Side-chain replacements in a minibinder against Bacillus subtilis YlxP

The target is the uncharacterized protein YlxP from Bacillus subtilis: MIGFAECECIIYDAGSLKEKRAVLKRILTRVQNKFNVSISEIGYQDTWQRTSFGIAAVSSSRVQTEKELQRVLAFIDSFPEIERTITRTEWF

The starting design is a 71-residue minibinder: HNMSKKEKEELAALEERKARLVAKVIFDALLDNGAPELIDEFMKEIAEFFKDKNIGVDVQKALDEVREARD

The predicted pose of the binder on its target:
Amino acid sequence: MIGFAECECIIYDAGSLKEKRAVLKRILTRVQNKFNVSISEIGYQDTWQRTSFGIAAVSSSRVQTEKELQRVLAFIDSFPEIERTITRTEWF
Amino acid sequence: HNMSKKEKEELAALEERKARLVAKVIFDALLDNGAPELIDEFMKEIAEFFKDKNIGVDVQKALDEVREARD
Repeated sequence: MIGFAECECIIYDAGSLKEKRAVLKRILTRVQNKFNVSISEIGYQDTWQRTSFGIAAVSSSRVQTEKELQRVLAFIDSFPEIERTITRTEWF
Repeated sequence: HNMSKKEKEELAALEERKARLVAKVIFDALLDNGAPELIDEFMKEIAEFFKDKNIGVDVQKALDEVREARD
């Protein structure tokens, strides 16, 4: 079972792509260290104030995969630098 | 609303880049979860899924490129 989530976010107070990349690197690194998922920026690479994360989780159970994705999304919500706006989930 | 030819080309390029990134994210998840022997089967399913969603991008080509980079 493969679960995929696209997570669009607004980034507060970024005044440059460098500032954006520093925020994103911290978030990506912490998600990768804490959860057994694959995550990367998949959209808005050239915009300071927006990003989109692609998150993939694989397990033998749809319930466990969904729980892991939800935990990642909740963890992303804990970062005060960003606000999650649109989230889409696909299952394979 | 009508889009110019240039705007349509830029949108298509962005969609192709997104499809490649999505394919890479999913491919890496399969490798990290210890199922490398299932990669070909899952890549085929994923390519068919994105084709059915009419994303306007050749996801199969993107998946093949990620696979070749690993070989």

The site is mostly β-strand. Target residues Ile2, Phe4, Ile42, Ala56, Val58 and Phe92 provide a hydrophobic surface, accompanied by polar groups from Glu6, Asn36, Ser38 and Ser40. The binder lays helix 1 across it, from Lys18 to Asn33, while helix 2 reaches the target's Ile2, Glu90 and Phe92.

All structures and binding outcomes here are computational estimates, and none has been measured. Each mutant is compared with the parent sequence, meaning the best design up to that point.

1. The Asp28Arg replacement is predicted to enhance affinity for the target greatly. Asp28, on helix 1, only grazes the target's Ser38, whereas arginine hydrogen-bonds to both Ser38 and Ser40. Its length and donor groups probably suit hydroxyls that the short carboxylate leaves unengaged. This mutant becomes the parent sequence.

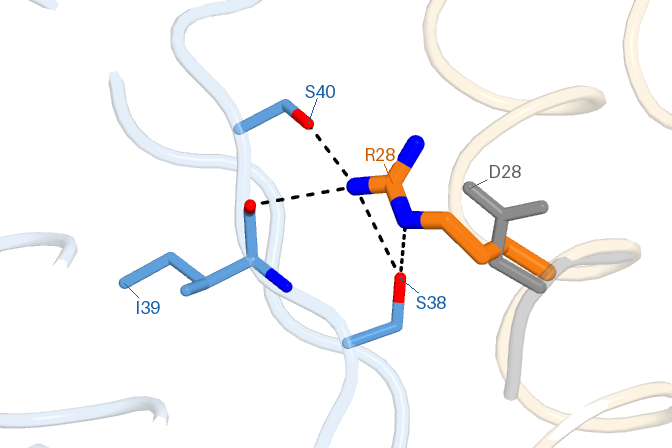
Asp28Arg beside target Ser38, Ile39 and Ser40, with the old side chain in gray, the new one in orange and the target's residues in blue. Dashes in these pictures mark polar contacts in a single prediction; the description keeps to bonds found in a majority of the models.

2. With Phe42Val, the binder's modelled hold on the target tightens. The phenylalanine on helix 2 touches target Ile2 and Phe92, and valine keeps only Ile2. Meanwhile, target Val58 trades its contact with binder Leu30 for one with Asn33. A smaller side chain may let the helices settle better, although the contacts do not clearly explain the gain. Val42 is carried forward.

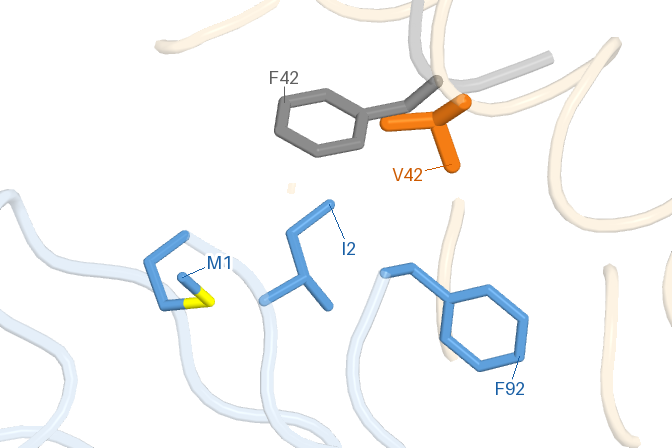
Phe42Val with target Met1, Ile2 and Phe92.

3. Once Arg28Thr is introduced, predicted binding is neither tighter nor weaker. Threonine gives up arginine's hydrogen bonding but rests against target Ser38, and binder Leu30 regains target Val58. Packing apparently compensates, so a long, positive side chain is not the only way to fill this position. The parent sequence keeps Arg28.

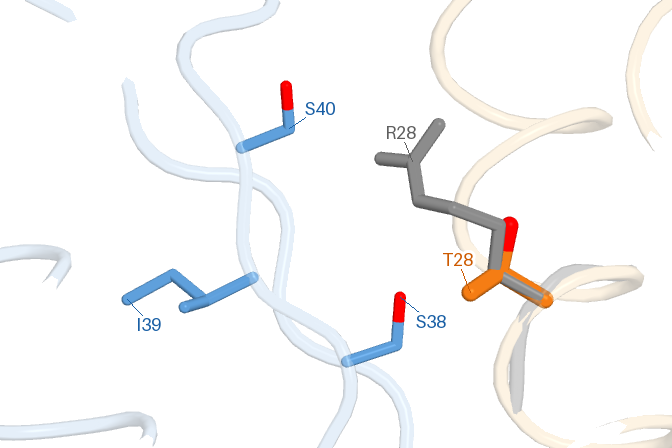
Arg28Thr with target Ser38, Ile39 and Ser40.

4. According to the prediction, Ala29Phe makes the binder far worse at holding the target. Ala29, on helix 1, sits directly against target Ala56. The ring also reaches Val37, Ser38, Ala57 and Val58, but binder Val25 loses target Ala56 and binder Asn33 loses target Val58. I read this as a bulky group propping the helix off the sheet. Alanine stays.

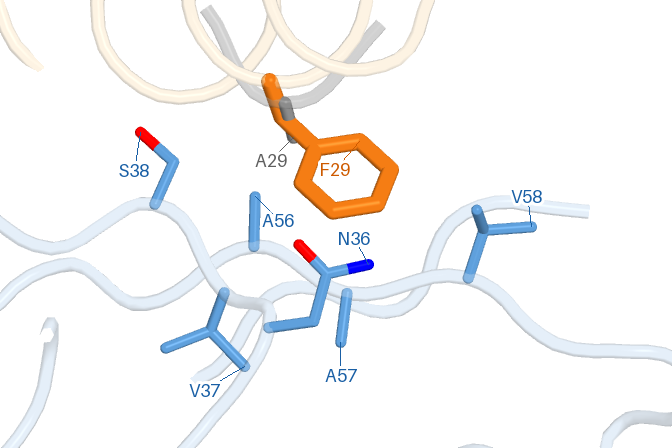
Ala29Phe with target Asn36 to Ser38 and Ala56 to Val58.

5. The Val22Thr + Leu30Ile change seems to help in the model. Both helix 1 positions keep their partners, target Phe4 for residue 22 and target Ile2 for residue 30. The contacts therefore offer no explanation, and this mutant alone cannot say which replacement matters. Both enter the parent sequence.

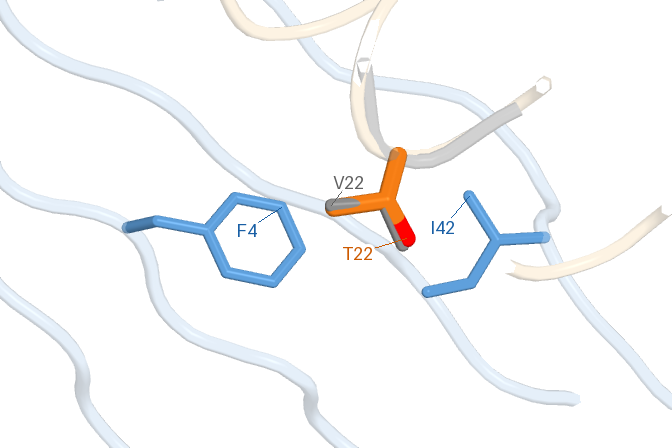
Val22Thr with target Phe4 and Ile42.

6. The Thr22Tyr mutant's engagement with the target is expected to remain steady. Tyrosine keeps target Phe4 and extends to Phe92, while binder Arg17 settles against target Gln45. There is evidently room for a ring here, but the extra contact brings no clear benefit, and Thr22 is retained.

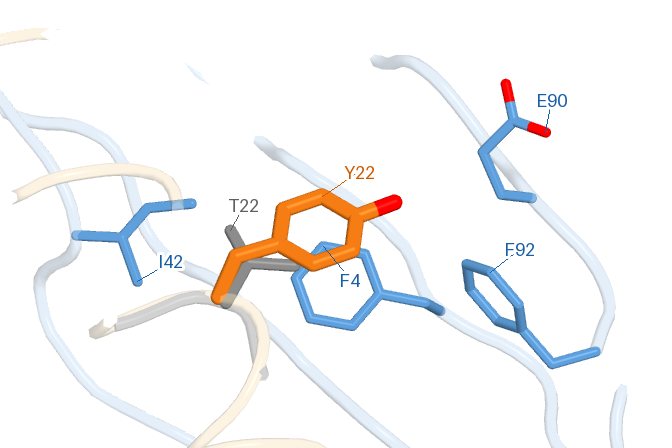
Thr22Tyr with target Phe4, Ile42, Glu90 and Phe92.

7. The Arg17Lys replacement is essentially neutral for computed affinity. Arg17, on helix 1, lies at the margin of the target loop bearing Gln45 and Asp46, and lysine just brushes Gln45. Exchanging one flexible cation for another at so loose a contact presumably changes little. The parent sequence stands.

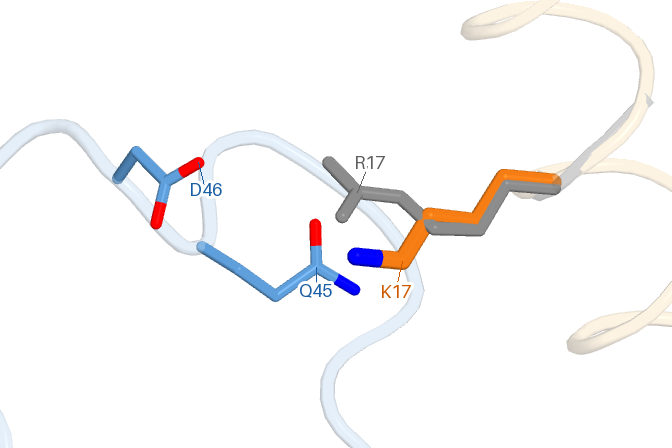
Arg17Lys with target Gln45 and Asp46.

8. With Ala29Tyr + Glu45Tyr, the predicted hold on the target loosens sharply. Tyr29 spreads beyond target Ala56 and hydrogen-bonds to the backbone of Val58. On helix 2, Tyr45 keeps the glutamate's contact with target Phe92 and bonds to the backbone of Trp91. Yet binder Val25 and Asn33 lose the same contacts as in the Phe29 mutant. Crowding at position 29 is the likely cause, though the effect of Tyr45 cannot be separated. Neither is kept.

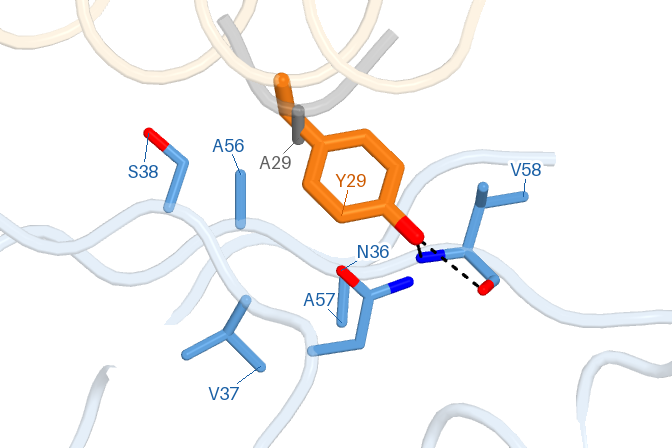
Ala29Tyr with target Asn36 to Ser38 and Ala56 to Val58.

9. Once Arg17Gln + Lys18Tyr is introduced, the design is computed to bind about as tightly as before. Gln17 turns a glancing contact into a hydrogen bond with target Gln45. Tyr18 stays against target Ile42, exchanges lysine's salt bridge to Glu6 for a hydrogen bond, and removes a positive charge near target Arg88. These gains and losses may cancel, and the pair is not carried forward.

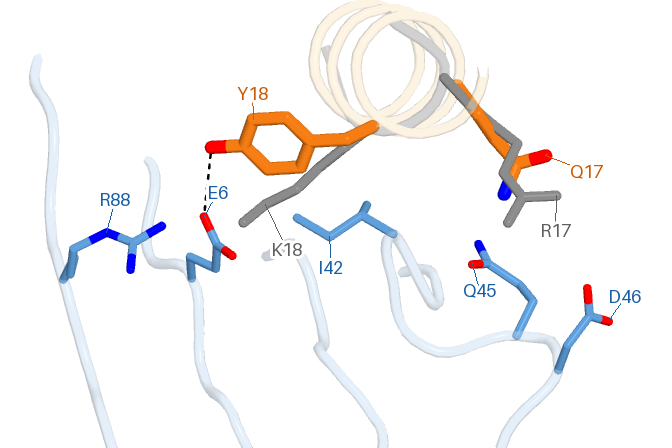
Arg17Gln + Lys18Tyr with target Glu6, Ile42, Gln45, Asp46 and Arg88.

10. According to the prediction, Asp71Gln makes the binder better at holding the target. This is the binder's C-terminal residue, in a loop, and neither side chain makes lasting contact with the target. A negative charge is removed, but nothing at the interface accounts for the result. Gln71 joins the parent sequence.

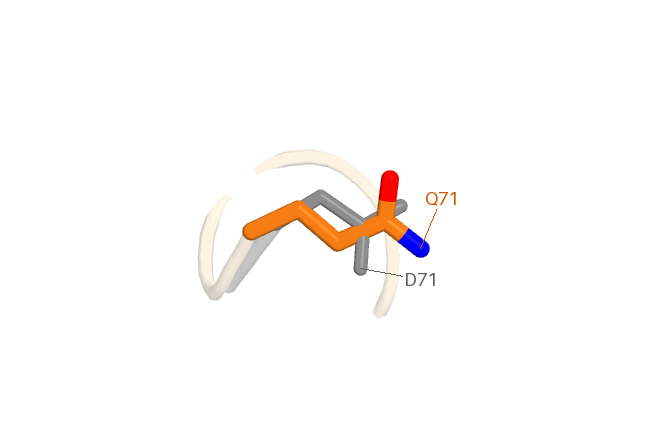
Asp71Gln, with no target residue near enough to be drawn.

11. The Thr22Val change seems to do next to nothing for modelled binding. Valine, the starting residue, has nearly the shape of threonine and meets target Phe4 just as it does. The hydroxyl thus looks dispensable, which points to Leu30Ile as the likelier source of the gain in mutant 5. Thr22 remains.

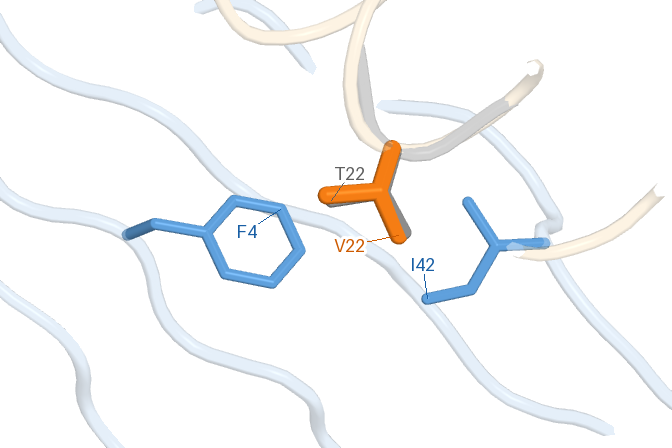
Thr22Val with target Phe4 and Ile42.

12. The Ile26Leu mutant's engagement with the target is predicted to fade. From helix 1, isoleucine fits among target Ile2, Phe4 and Phe92. Leucine loses Ile2, and binder Arg28 loses its hydrogen bonds to target Ser38 and the Ile39 backbone. Since the two side chains are isomers, the placement of the branch probably matters. Ile26 stays.

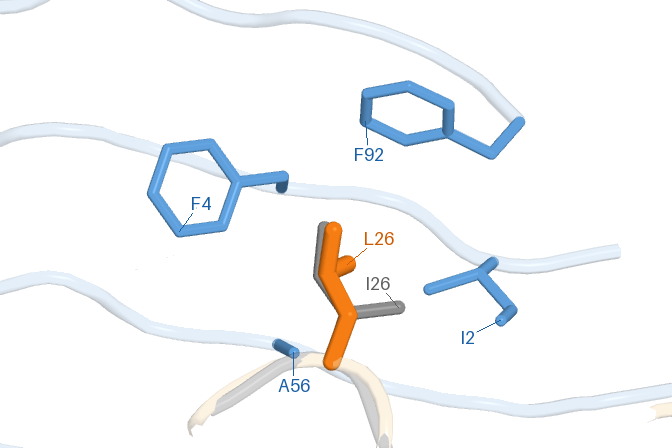
Ile26Leu with target Ile2, Phe4, Ala56 and Phe92.

13. The Phe49Met replacement reduces predicted affinity. Methionine still reaches target Glu90 and Phe92 from helix 2, but a flexible chain probably covers them less well than a flat ring. Farther off, binder Ile26 loses target Ile2, and binder Arg28 loses its bond to the target's Ile39 backbone. The parent sequence keeps Phe49.

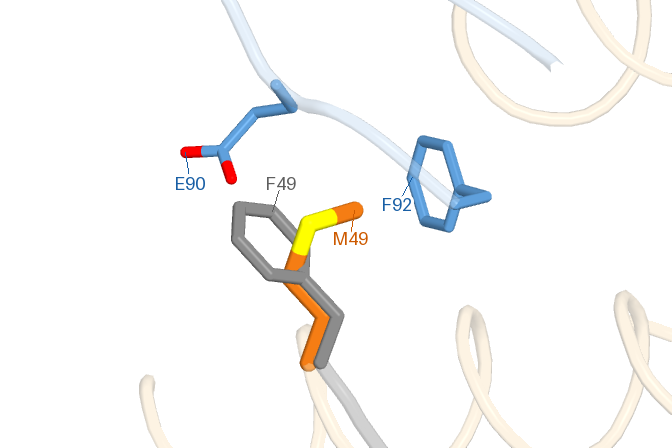
Phe49Met with target Glu90 and Phe92.

14. With Thr22Val + Ile30Trp, the computed hold on the target is about the same. Val22 keeps target Phe4 and adds Ile42, while Trp30 keeps target Ile2 and adds Val58. Against that, binder Lys18 and Glu45 lose their packing with target Ile42 and Phe92, respectively. Position 30 appears to accept a large hydrophobic group with no net gain, and neither replacement is adopted.

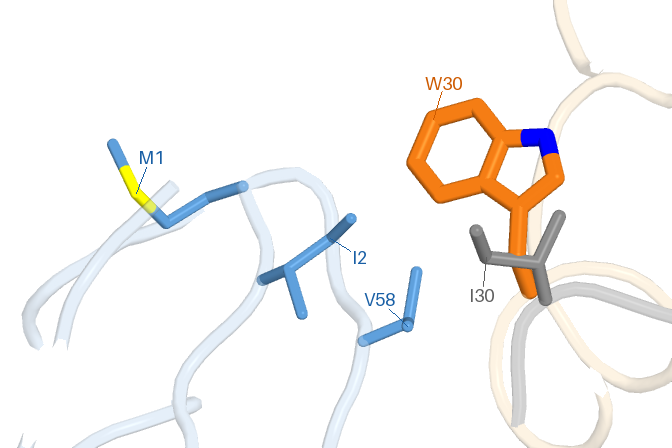
Ile30Trp with target Met1, Ile2 and Val58.

15. Once Ala29Lys is introduced, the design is expected to be a much weaker binder. Where alanine meets only target Ala56, lysine stretches over the surrounding residues and hydrogen-bonds to Asn36, which loses its bond to binder Asn33. As with the aromatic replacements, the likely trouble is too much side chain for the space, and burying a charge may add to the cost. Ala29 is retained.

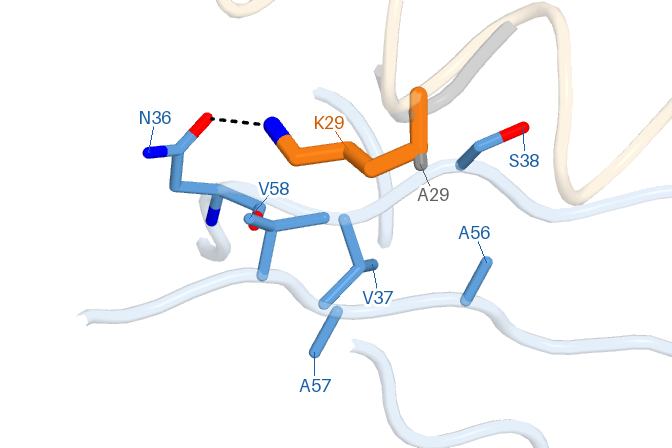
Ala29Lys with target Asn36 to Ser38 and Ala56 to Val58.

16. In the prediction, Asn33Leu makes the binder worse at holding the target. Asn33, on helix 1, hydrogen-bonds to target Asn36 and lies against Val58. Leucine touches Asn36 and Val37 but cannot supply that bond, and binder Arg28 loses its bonds to target Ser38, Ile39 and Ser40. The amide may help keep this stretch of helix in register. It stays in the parent sequence.

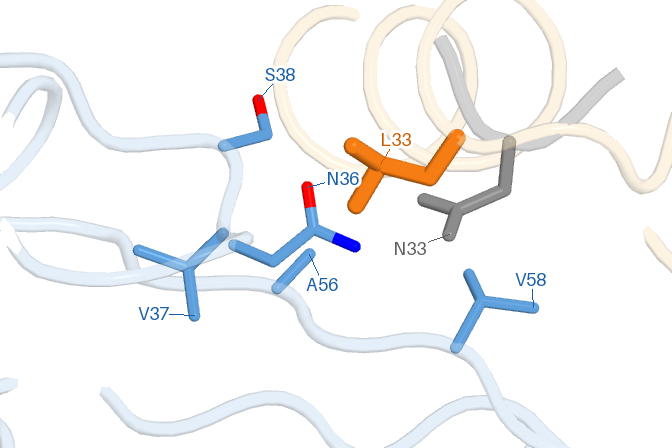
Asn33Leu with target Asn36, Val37, Ser38, Ala56 and Val58.

17. The Ile46Ser change seems to hurt predicted binding badly. Isoleucine on helix 2 presses against target Phe92, which the small, polar serine scarcely reaches. Binder Ile26 and Val42 also lose target Ile2, although binder Leu38 picks it up. Removing this hydrophobic bulk probably unsettles the packing of both helices, and Ile46 is kept.

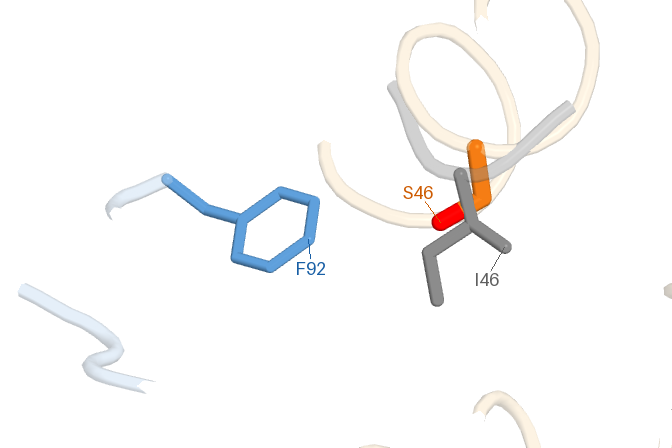
Ile46Ser with target Phe92.

18. The Leu38Asp mutant's engagement with the target is computed to weaken. Leu38, on helix 2, only skims target Val58, and aspartate finds no consistent partner. Binder Ile26 loses target Ile2, and binder Arg28 loses its bonds to target Ser38 and Ile39. The effect looks indirect, perhaps from a charge placed beside the hydrophobic cluster. The parent sequence is unchanged.

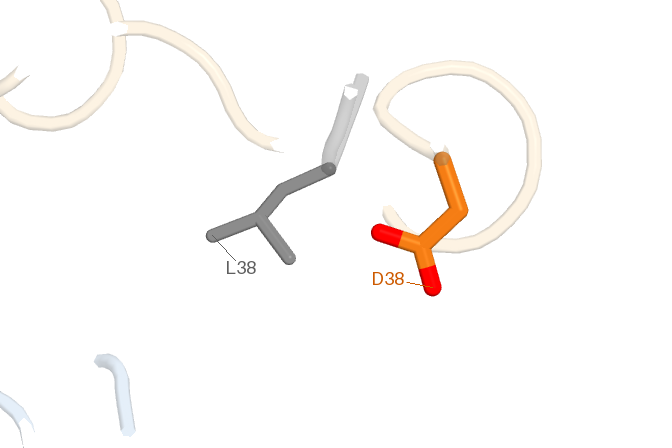
Leu38Asp, with the old binder superimposed on the new pose and no target residue near enough to be drawn.

The best design of the series is mutant 10, which carries Val22Thr + Asp28Arg + Leu30Ile + Phe42Val + Asp71Gln and is predicted to bind far better than the start, with a confidently modelled interface. Its sequence is: HNMSKKEKEELAALEERKARLTAKVIFRAILDNGAPELIDEVMKEIAEFFKDKNIGVDVQKALDEVREARQ

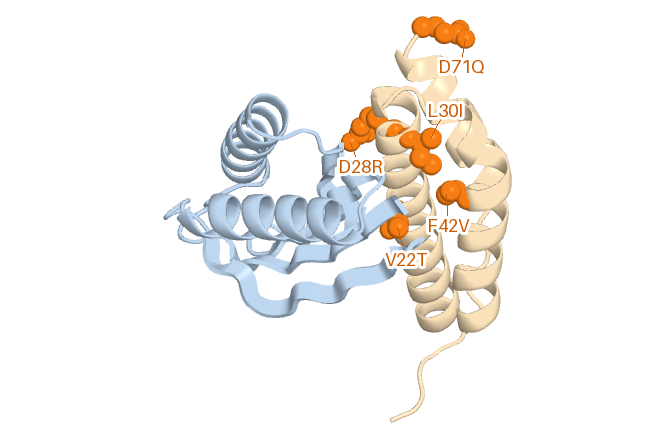
The whole final complex, with the target in pale blue, the binder in pale orange and the side chains that differ from the start as orange spheres.

Against this target, the predictions favor a closely fitted hydrophobic cover over Ile2, Phe4 and Phe92. In the binder, that means isoleucine at 26 and 46, phenylalanine at 49, valine in preference to phenylalanine at 42, and probably isoleucine at 30, where tryptophan is also tolerated. Binder Leu21 and Val25 contribute further packing but are not varied here. Position 29, facing target Ala56, is best left as alanine.

Along the polar part of the site, the models favor binder Asn33 opposite target Asn36, and arginine or threonine over aspartate at 28, beside target Ser38. Binder positions 17, 18 and 22 accept the alternatives tried, and glutamine is preferred to aspartate at 71 for no evident structural reason. The changes to avoid most are a large side chain at 29 and a small polar one at 46, followed by leucine at 26 or 33, methionine at 49 and aspartate at 38.